# Editing a nanobody against an NlpC/P60 family protein

The target is an NlpC/P60 family protein from Selenomonadales, possibly a single domain of it. The binding site combines a helix and loops near its N-terminus with strands near its other end. The binder is a 121-residue nanobody, numbered sequentially along the chain. None of these binders has been made or assayed, and all structures and outcomes are computed.

Target: MPAISDLVGKPFLDDAMGPDSYCCWGLAVEVFRRFGVCLPDYRAACASVASGIAEKGGEWVRCGGEMPVPALMLFTTAGICDHVGVYLGSEKFIHAHEMGGVTVVPTNHIFWKKRIEGYYRPGWLP

Starting nanobody: QVQLQESGGGLVQPGGSLRLSCAASGRLSNIASMSWFRQAPGKEREFVATANVLDDRTFYADSVQGRFTVSRDNAKNTVYLQMNSLKPEDTAVYYCAIIKLDEDLVSEHYWGQGTQVTVSS

Computed backbone of the complex, before any changes:
């Protein structure tokens, strides 16, 4: 697994793509890049990216079995898919969120576990 | 566990300066960042500045860029916020925050109790 600890503690800002701050999508792009995967620049708010992937899938494939590392995680608030994070394996994910910035969180976290909509992999890769 | 103690707040005139300090104690291994947040009455807590320990980078909210400077004393586990050219809009309770990583690289958050800064003529 590539190094990601230097991302932890960076602040959240809307539309930020790094290196000093991140939105949820910007962080996902950077984490995937560290794994050698280039993600599209959707140039959209995190909520719009999340809902677009959940509704239409596009080039993303919803994981039904073994979870790849990395995998994109989608999250809901009150039934609306509005947030993304990145599965790192070992029951952990990394994300950028308004209140905490960039953090690594267990997948069984009491607040976040109920909001996981699903796990996705890039469909343009094998 | 980590304890954070802010100090250095007070009353200052517009255009003045203050220096806030935050001393950390307790189990301080694997600190990822030391940060400042603020909360004005009736408003949500907002980000002010951060010092990232692992890459030595600093970052500032747009509203304070060029006026505030965050720095660390690595020997004392203390983060500072030098606040210059203060404006009434800077009036808030200022909170120190630390993010550290546990042995599984999971993030842990710690907050201080806050120190009041009031900018008024």
């Amino acid at each position: 697994m590539p190094a990601i600890s230097d991302l932890v503690g960076k602040p959240f800002l809307d539309d930020a793509m790094g290196p000093d701050s991140y939105c949820c999508w910007g962080l996902a792009v950077e984490v995937f890049r560290r794994f050698g995967v280039c993600l599209p620049d959707y140039r959209a708010a995190c909520a719009s990216v999340a809902s677009g992937i959940a509704e239409k899938g596009g080039e993303w494939v919803r994981c039904g079995g073994e979870m790849p590392v990395p995998a994109l995680m989608l999250f809901t608030t009150a039934g609306i898919c509005d947030h993304v994070g990145v599965y790192l394996g070992s029951e952990k994910f990394i994300h950028a969120h308004e209140m905490g910035g960039v953090t690594v969180v267990p997948t069984n976290h009491i607040f976040w576990k109920k909001r996981i909509e699903g796990y996705y992999r890039p469909g343009w890769l094998p | 566990q980590v304890q954070l103690q802010e100090s250095g707040g007070g009353l200052v005139q517009p255009g003045g300066s203050l220096r806030l300090s935050c001393a950390a104690s307790g189990r301080l291994s694997n600190i990822a960042s030391m940060s400042w947040f603020r909360q004005a009455p009736g408003k949500e807590r907002e980000f002010v500045a951060t010092a990232n320990v692992l890459d030595d980078r600093t970052f500032y909210a747009d509203s304070v860029q060029g006026r505030f400077t965050v720095s660390r004393d690595n020997a004392k586990n203390t983060v500072y916020l030098q606040m210059n050219s203060l404006k009434p809009e800077d009036t808030a309770v200022y909170y120190c925050a630390i993010i550290k990583l546990d042995e599984d690289l999971v993030s842990e958050h710690y907050w201080g109790q806050g120190t009041q800064v009031t900018v008024s003529s």

Each step edits the binder and is compared with the baseline, the best design so far.

## Phe for Leu54, Ile for Leu101, Gly for Ser107

The first step puts phenylalanine in place of Leu54 (CDR2), and isoleucine in place of Leu101 and glycine in place of Ser107 (both CDR3). The leucines rest against target Ser5 and Asp6, and target Val8, respectively. Ser107 touches target Thr103 and hydrogen-bonds to the backbone of target Val104 through both its main chain and its side chain.

The variant ranks far worse, and no reliable complex is modelled. Glycine lacks serine's hydroxyl and loosens the backbone, which may undermine the pairing with the target strand.

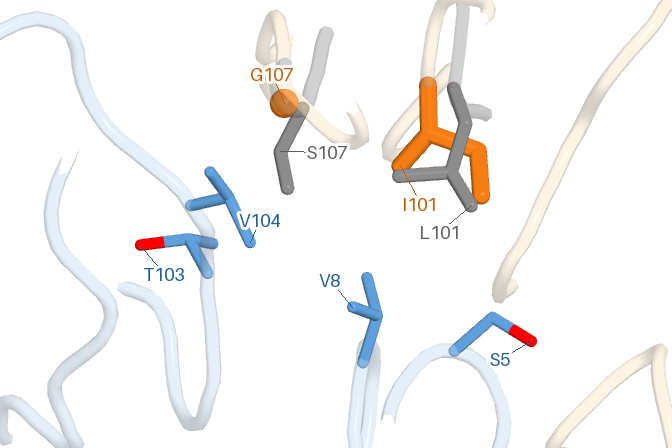
Gly107 and Ile101 near target Val8, Thr103 and Val104, with old side chains gray, new ones orange and target residues blue. Only one of the repeated predictions is pictured each time, with dashes for its possible hydrogen bonds; only those that persist from model to model count as bonds in the text.

## Asn for Ser33, Thr for Phe59, Leu for Val106

Asparagine goes in place of Ser33 (CDR1), which touches target Gly9, and threonine in place of Phe59 (CDR2), which covers target Pro11, Leu13, Asp20 and Ser21. Leucine in place of Val106 (CDR3) alters a contact with target Lys92 and Pro106.

This is a better predicted binder and becomes the baseline. Asn33 adds a hydrogen bond to the Gly9 backbone, and the longer Leu106 also reaches target Val104 and Val105, while Thr59 retains only Pro11. Framework Arg45 and Phe47 gain target Met99 and Leu13, whereas Asn52 and Leu54 slip from target Lys10 and Ser5. The additions plausibly outweigh the losses, though no single edit can be credited.

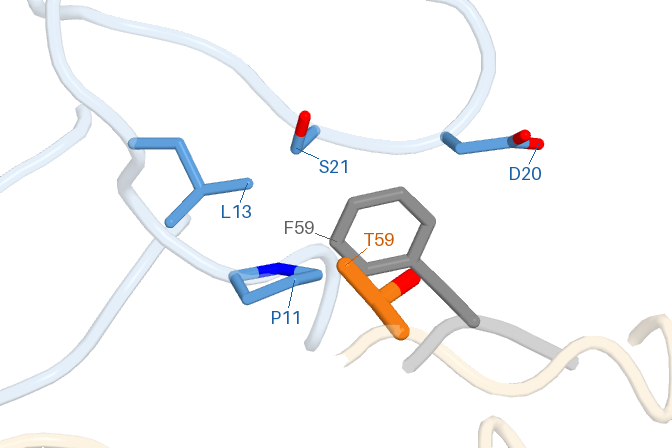
Threonine in place of Phe59, with target Pro11, Leu13, Asp20 and Ser21.

## Asp for Asn33, Gln for Leu105, His for Leu106

Aspartate in place of Asn33 changes the partner of target Gly9. In CDR3, glutamine goes in place of Leu105, which grazes target Val104, and histidine in place of Leu106, which lies on target Lys92 and Val104 to Pro106.

The combination is computed to be highly unfavorable, with no dependable docking. Aspartate lacks asparagine's side-chain hydrogen-bond donor, and histidine may be too polar for a largely hydrocarbon patch.

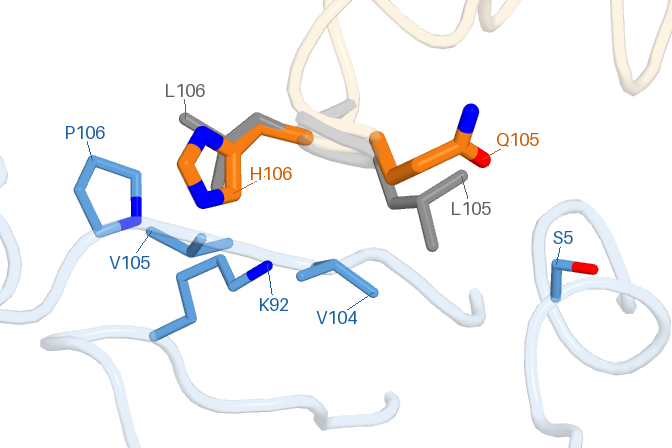
His106 and Gln105 overlaid on the baseline pose, near target Lys92 and Val104 to Pro106.

## Lys for Arg57, Trp for Leu106

Lysine in place of Arg57 (CDR2) modifies a salt bridge with target Asp20. Tryptophan in place of Leu106 enlarges the residue lying on the patch beside target Lys92.

These edits are predicted to weaken binding greatly, and the binder's position becomes uncertain. Lysine preserves the charge, so suspicion falls more on the rigid indole, which may not fit where leucine does.

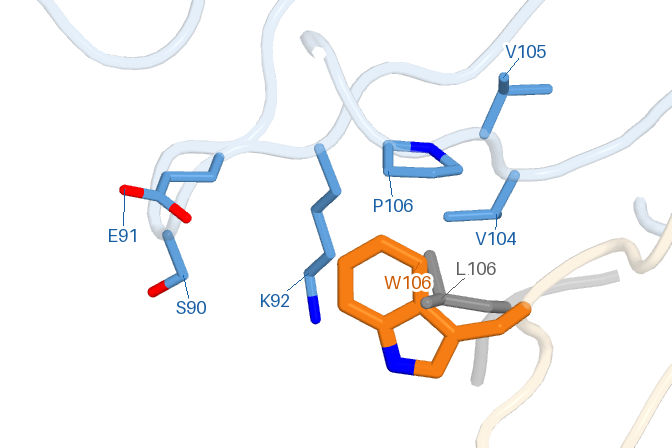
Tryptophan in place of Leu106, with target Ser90 to Lys92 and Val104 to Pro106.

## Pro for Ala32, Ser for Asp55, Lys for Arg57

Proline goes in place of Ala32 (CDR1), which touches target Val8. In CDR2, serine in place of Asp55 and lysine in place of Arg57 alter the residues bridging to target Lys10 and Asp20, respectively.

The result is a much poorer predicted binder, lacking a credible binding mode. Proline could distort CDR1 next to Asn33, but its effect cannot be separated from the others.

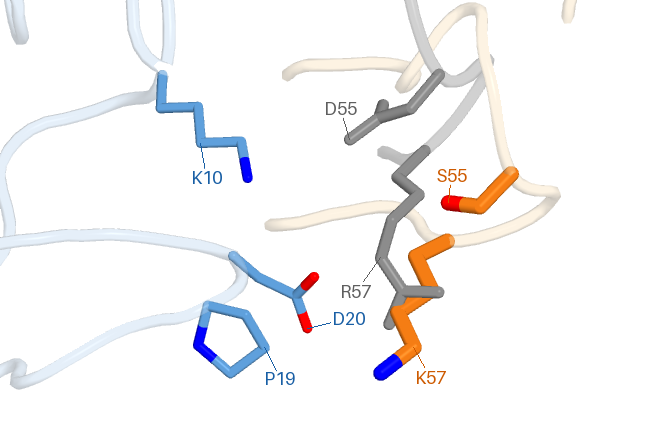
Lys57 and Ser55 with target Lys10, Pro19 and Asp20.

## Trp for Ala32, Gln for Ser107

Tryptophan in place of Ala32 changes the contact with target Val8, and glutamine in place of Ser107 changes the residue bonded to target Val104.

The pair ranks far below the baseline and yields no trustworthy complex. Glutamine is probably too long to reproduce serine's short bond to the strand, and tryptophan may add crowding.

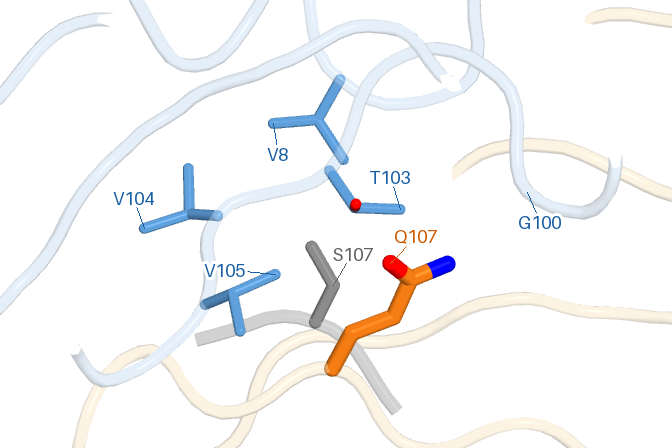
Gln107 overlaid on the baseline pose, near target Val8 and Thr103 to Val105.

## Met for Ala32, Ile for Asn52, Leu for Thr58

Methionine goes in place of Ala32, beside target Val8. In CDR2, isoleucine goes in place of Asn52, which only brushes target Val8 and Lys10, and leucine in place of Thr58, which has no consistent partner.

The edits are computed to be favorable, and all are carried forward. Met32 stays on Val8, Ile52 settles against Lys10, and Leu58 remains unengaged. The binder's Asp55 loses its salt bridge to Lys10, suggesting that nonpolar packing, perhaps along the lysine's hydrocarbon stem, can compensate for that charge pair.

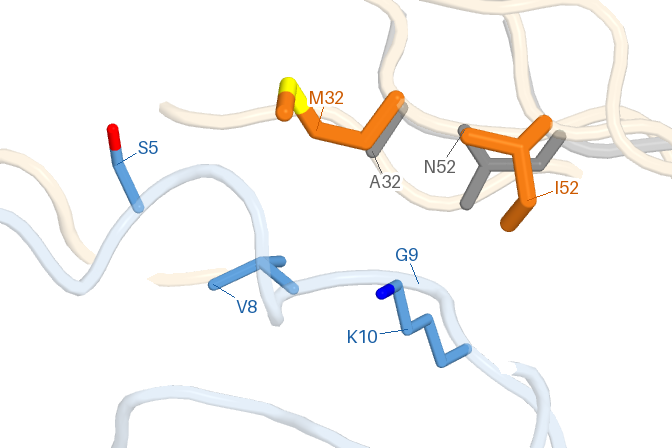
Met32 and Ile52 with target Ser5, Val8, Gly9 and Lys10.

## Ser for Arg57, Ile for His109

Serine goes in place of Arg57, the salt-bridge partner of target Asp20, and isoleucine in place of His109 (CDR3), which touches target Gly100.

This step is predicted to strengthen binding and sets a new baseline. Ser57 hardly reaches Asp20, while Ile109 lies against target Thr103, whose methyl group offers a nonpolar partner. The salt bridge appears dispensable, perhaps because exposed charges are already well served by water.

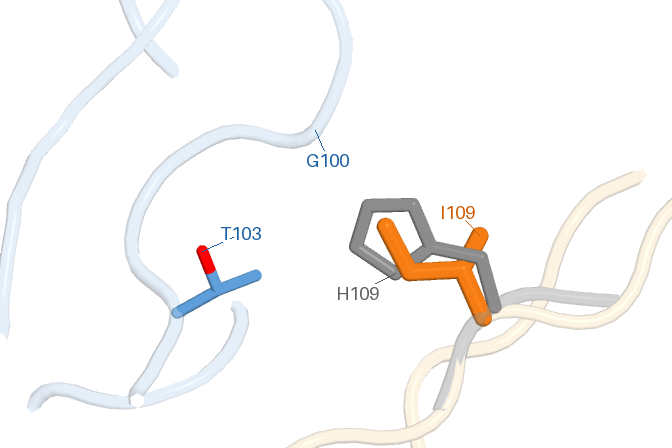
Isoleucine in place of His109, with target Gly100 and Thr103.

## Val for Met32, Ser for Asn33, Phe for Thr59

Valine goes in place of Met32, serine in place of Asn33 and phenylalanine in place of Thr59. The outgoing residues contact target Val8, Gly9 and Pro11, respectively.

The design ranks far worse. All three contacts persist and Phe59 adds target Asp20, but the hydrogen bond to Gly9 disappears. The binder's Phe47 and Leu54 also lose target Leu13 and Asp6. An extra aromatic contact seemingly cannot repay these losses.

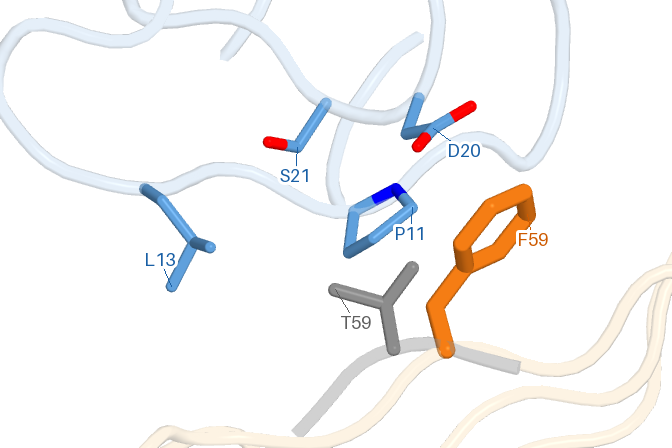
Phenylalanine in place of Thr59, with target Pro11, Leu13, Asp20 and Ser21.

## Phe for Ile52, Val for Leu106

Phenylalanine in place of Ile52 changes the residue against target Lys10, and valine in place of Leu106 shortens the one spanning target Lys92 and Val104 to Pro106.

Binding is predicted to weaken sharply, and no convincing arrangement emerges. Valine docks in the starting design, albeit with less reach, so crowding by Phe52 may contribute.

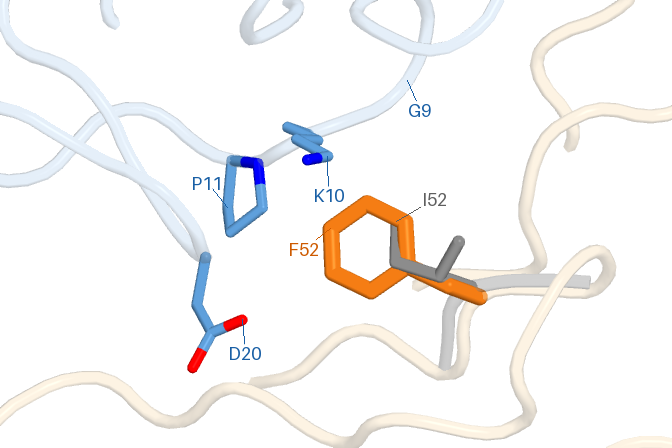
Phe52 overlaid on the baseline pose, near target Gly9 to Pro11 and Asp20.

## Tyr for Thr59, Tyr for Ser107, Asn for Ile109

Tyrosine goes in place of both Thr59, on target Pro11, and Ser107, bonded to target Val104. Asparagine goes in place of Ile109, on target Thr103.

This is a far poorer predicted binder, with no well-defined placement. A ring at 107 could push the paired backbones apart, and asparagine gives up a nonpolar surface.

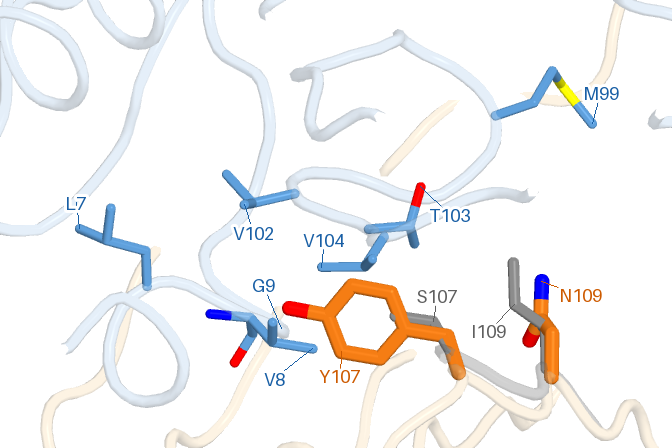
Tyr107 and Asn109 overlaid on the baseline pose, near target Val8, Met99 and Val102 to Val104.

## Tyr for Asp104, Tyr for Leu106

Tyrosine goes in place of Asp104 (CDR3), which makes a backbone hydrogen bond with target Lys92, and in place of neighboring Leu106, which packs against that lysine and target Val104 to Pro106.

The double edit is computed to be very unfavorable, leaving the complex unresolved. Like histidine and tryptophan, tyrosine may be the wrong shape for position 106.

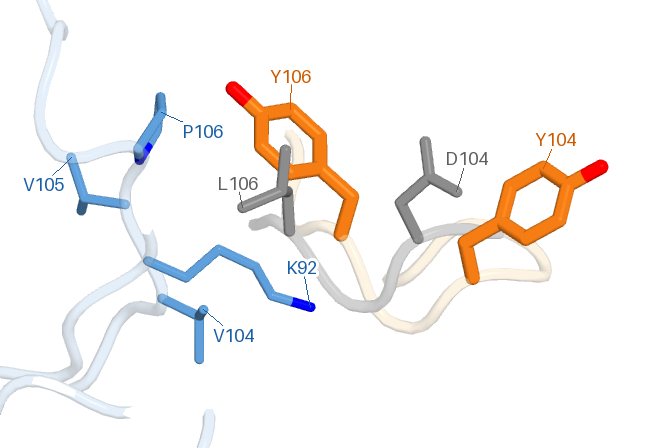
Tyr104 and Tyr106 overlaid on the baseline pose, near target Lys92 and Val104 to Pro106.

## Phe for Met32, Arg for Ile52, Gly for Ser107

This step puts phenylalanine in place of Met32, arginine in place of Ile52 and glycine in place of Ser107, whose main target partners are Val8, Lys10 and Val104, respectively.

The variant ranks much worse and cannot be docked reliably. Arginine may be repelled by Lys10, and glycine again removes the hydroxyl that bonds to the strand.

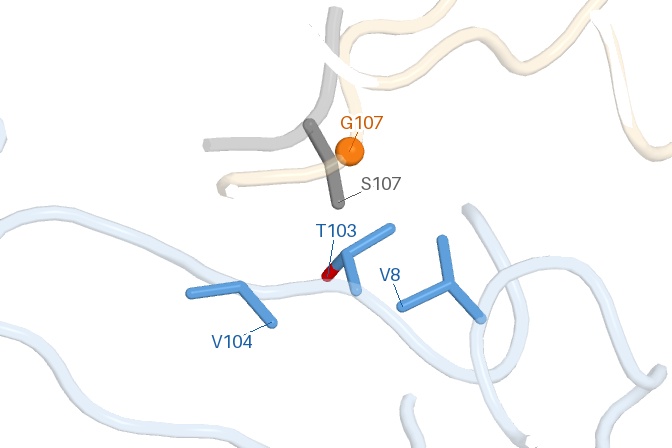
Gly107 overlaid on the baseline pose, near target Val8, Thr103 and Val104.

## Glu for Ser57, Val for Asp104, Ile for Leu105

Glutamate goes in place of Ser57 and isoleucine in place of Leu105, which lightly touch target Asp20 and Val104, respectively. Valine goes in place of Asp104, bonded to target Lys92.

The edits are predicted to weaken binding severely, and no firm binding mode results. The sparse contacts explain little, though glutamate could repel Asp20 and two β-branched residues could reshape CDR3.

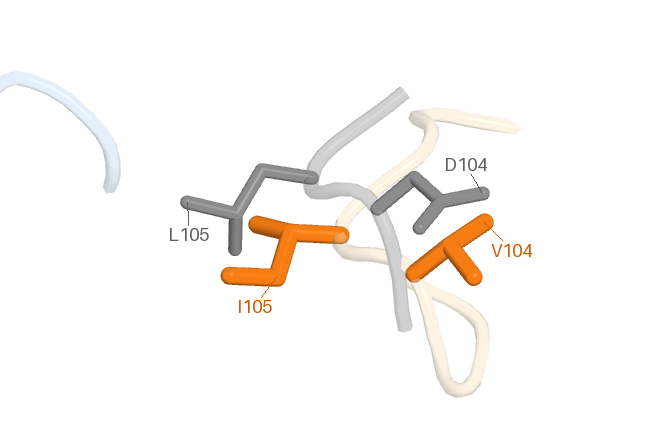
Ile105 and Val104 of the binder overlaid on the baseline pose, with no target residue near enough to draw.

## Ser for Asn33, Arg for Ile99, Ile for Leu106

Serine goes in place of Asn33 and arginine in place of Ile99 (CDR3), both of which touch target Gly9. Isoleucine goes in place of Leu106, on the patch beside target Lys92.

The outcome is a much poorer predicted binder with no credible complex. Serine probably forfeits the Gly9 hydrogen bond, arginine may be hard to bury, and isoleucine's earlier branch may spoil the fit.

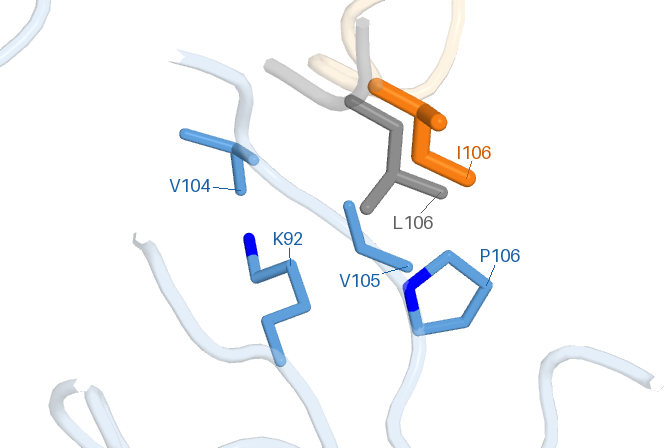
Ile106 overlaid on the baseline pose, near target Lys92 and Val104 to Pro106.

## The resulting design and what the target asks for

The best design is the baseline set at the eighth step. It carries Met32, Asn33, Ile52, Ser57, Leu58, Thr59, Leu106 and Ile109, has a confidently modelled interface, and ranks far better than the start.

Final nanobody: QVQLQESGGGLVQPGGSLRLSCAASGRLSNIMNMSWFRQAPGKEREFVATAIVLDDSLTYADSVQGRFTVSRDNAKNTVYLQMNSLKPEDTAVYYCAIIKLDEDLLSEIYWGQGTQVTVSS

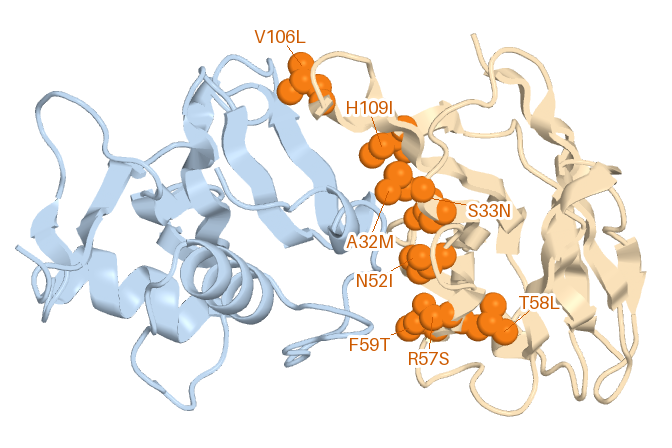
The final complex, with the target pale blue, the binder pale orange and the changed side chains as orange spheres.

Because the edits come in groups, preferences at single positions remain inferences. Along the target strand, the predictions favor a small hydroxyl residue, Ser107, bonded to the backbone of target Val104. It is flanked by aliphatic side chains, with Leu106 on target Lys92 and Val104 to Pro106, and Ile109 on target Thr103. The binder's Asp104 adds a backbone bond to Lys92.

On the target's N-terminal loop, they favor a neutral amide, Asn33, bonded to Gly9. Nonpolar packing surrounds it, with Met32 and Leu101 on target Val8, Ile99 on Gly9 and Ile52 on Lys10, while Phe47, Thr50 and Thr59 cover target Pro11.

Salt bridges to target Lys10 and Asp20 appear optional. The predictions argue against replacing Ser107, against rings at binder positions 32, 52 and 106, and against placing like charges beside target Lys10 or Asp20.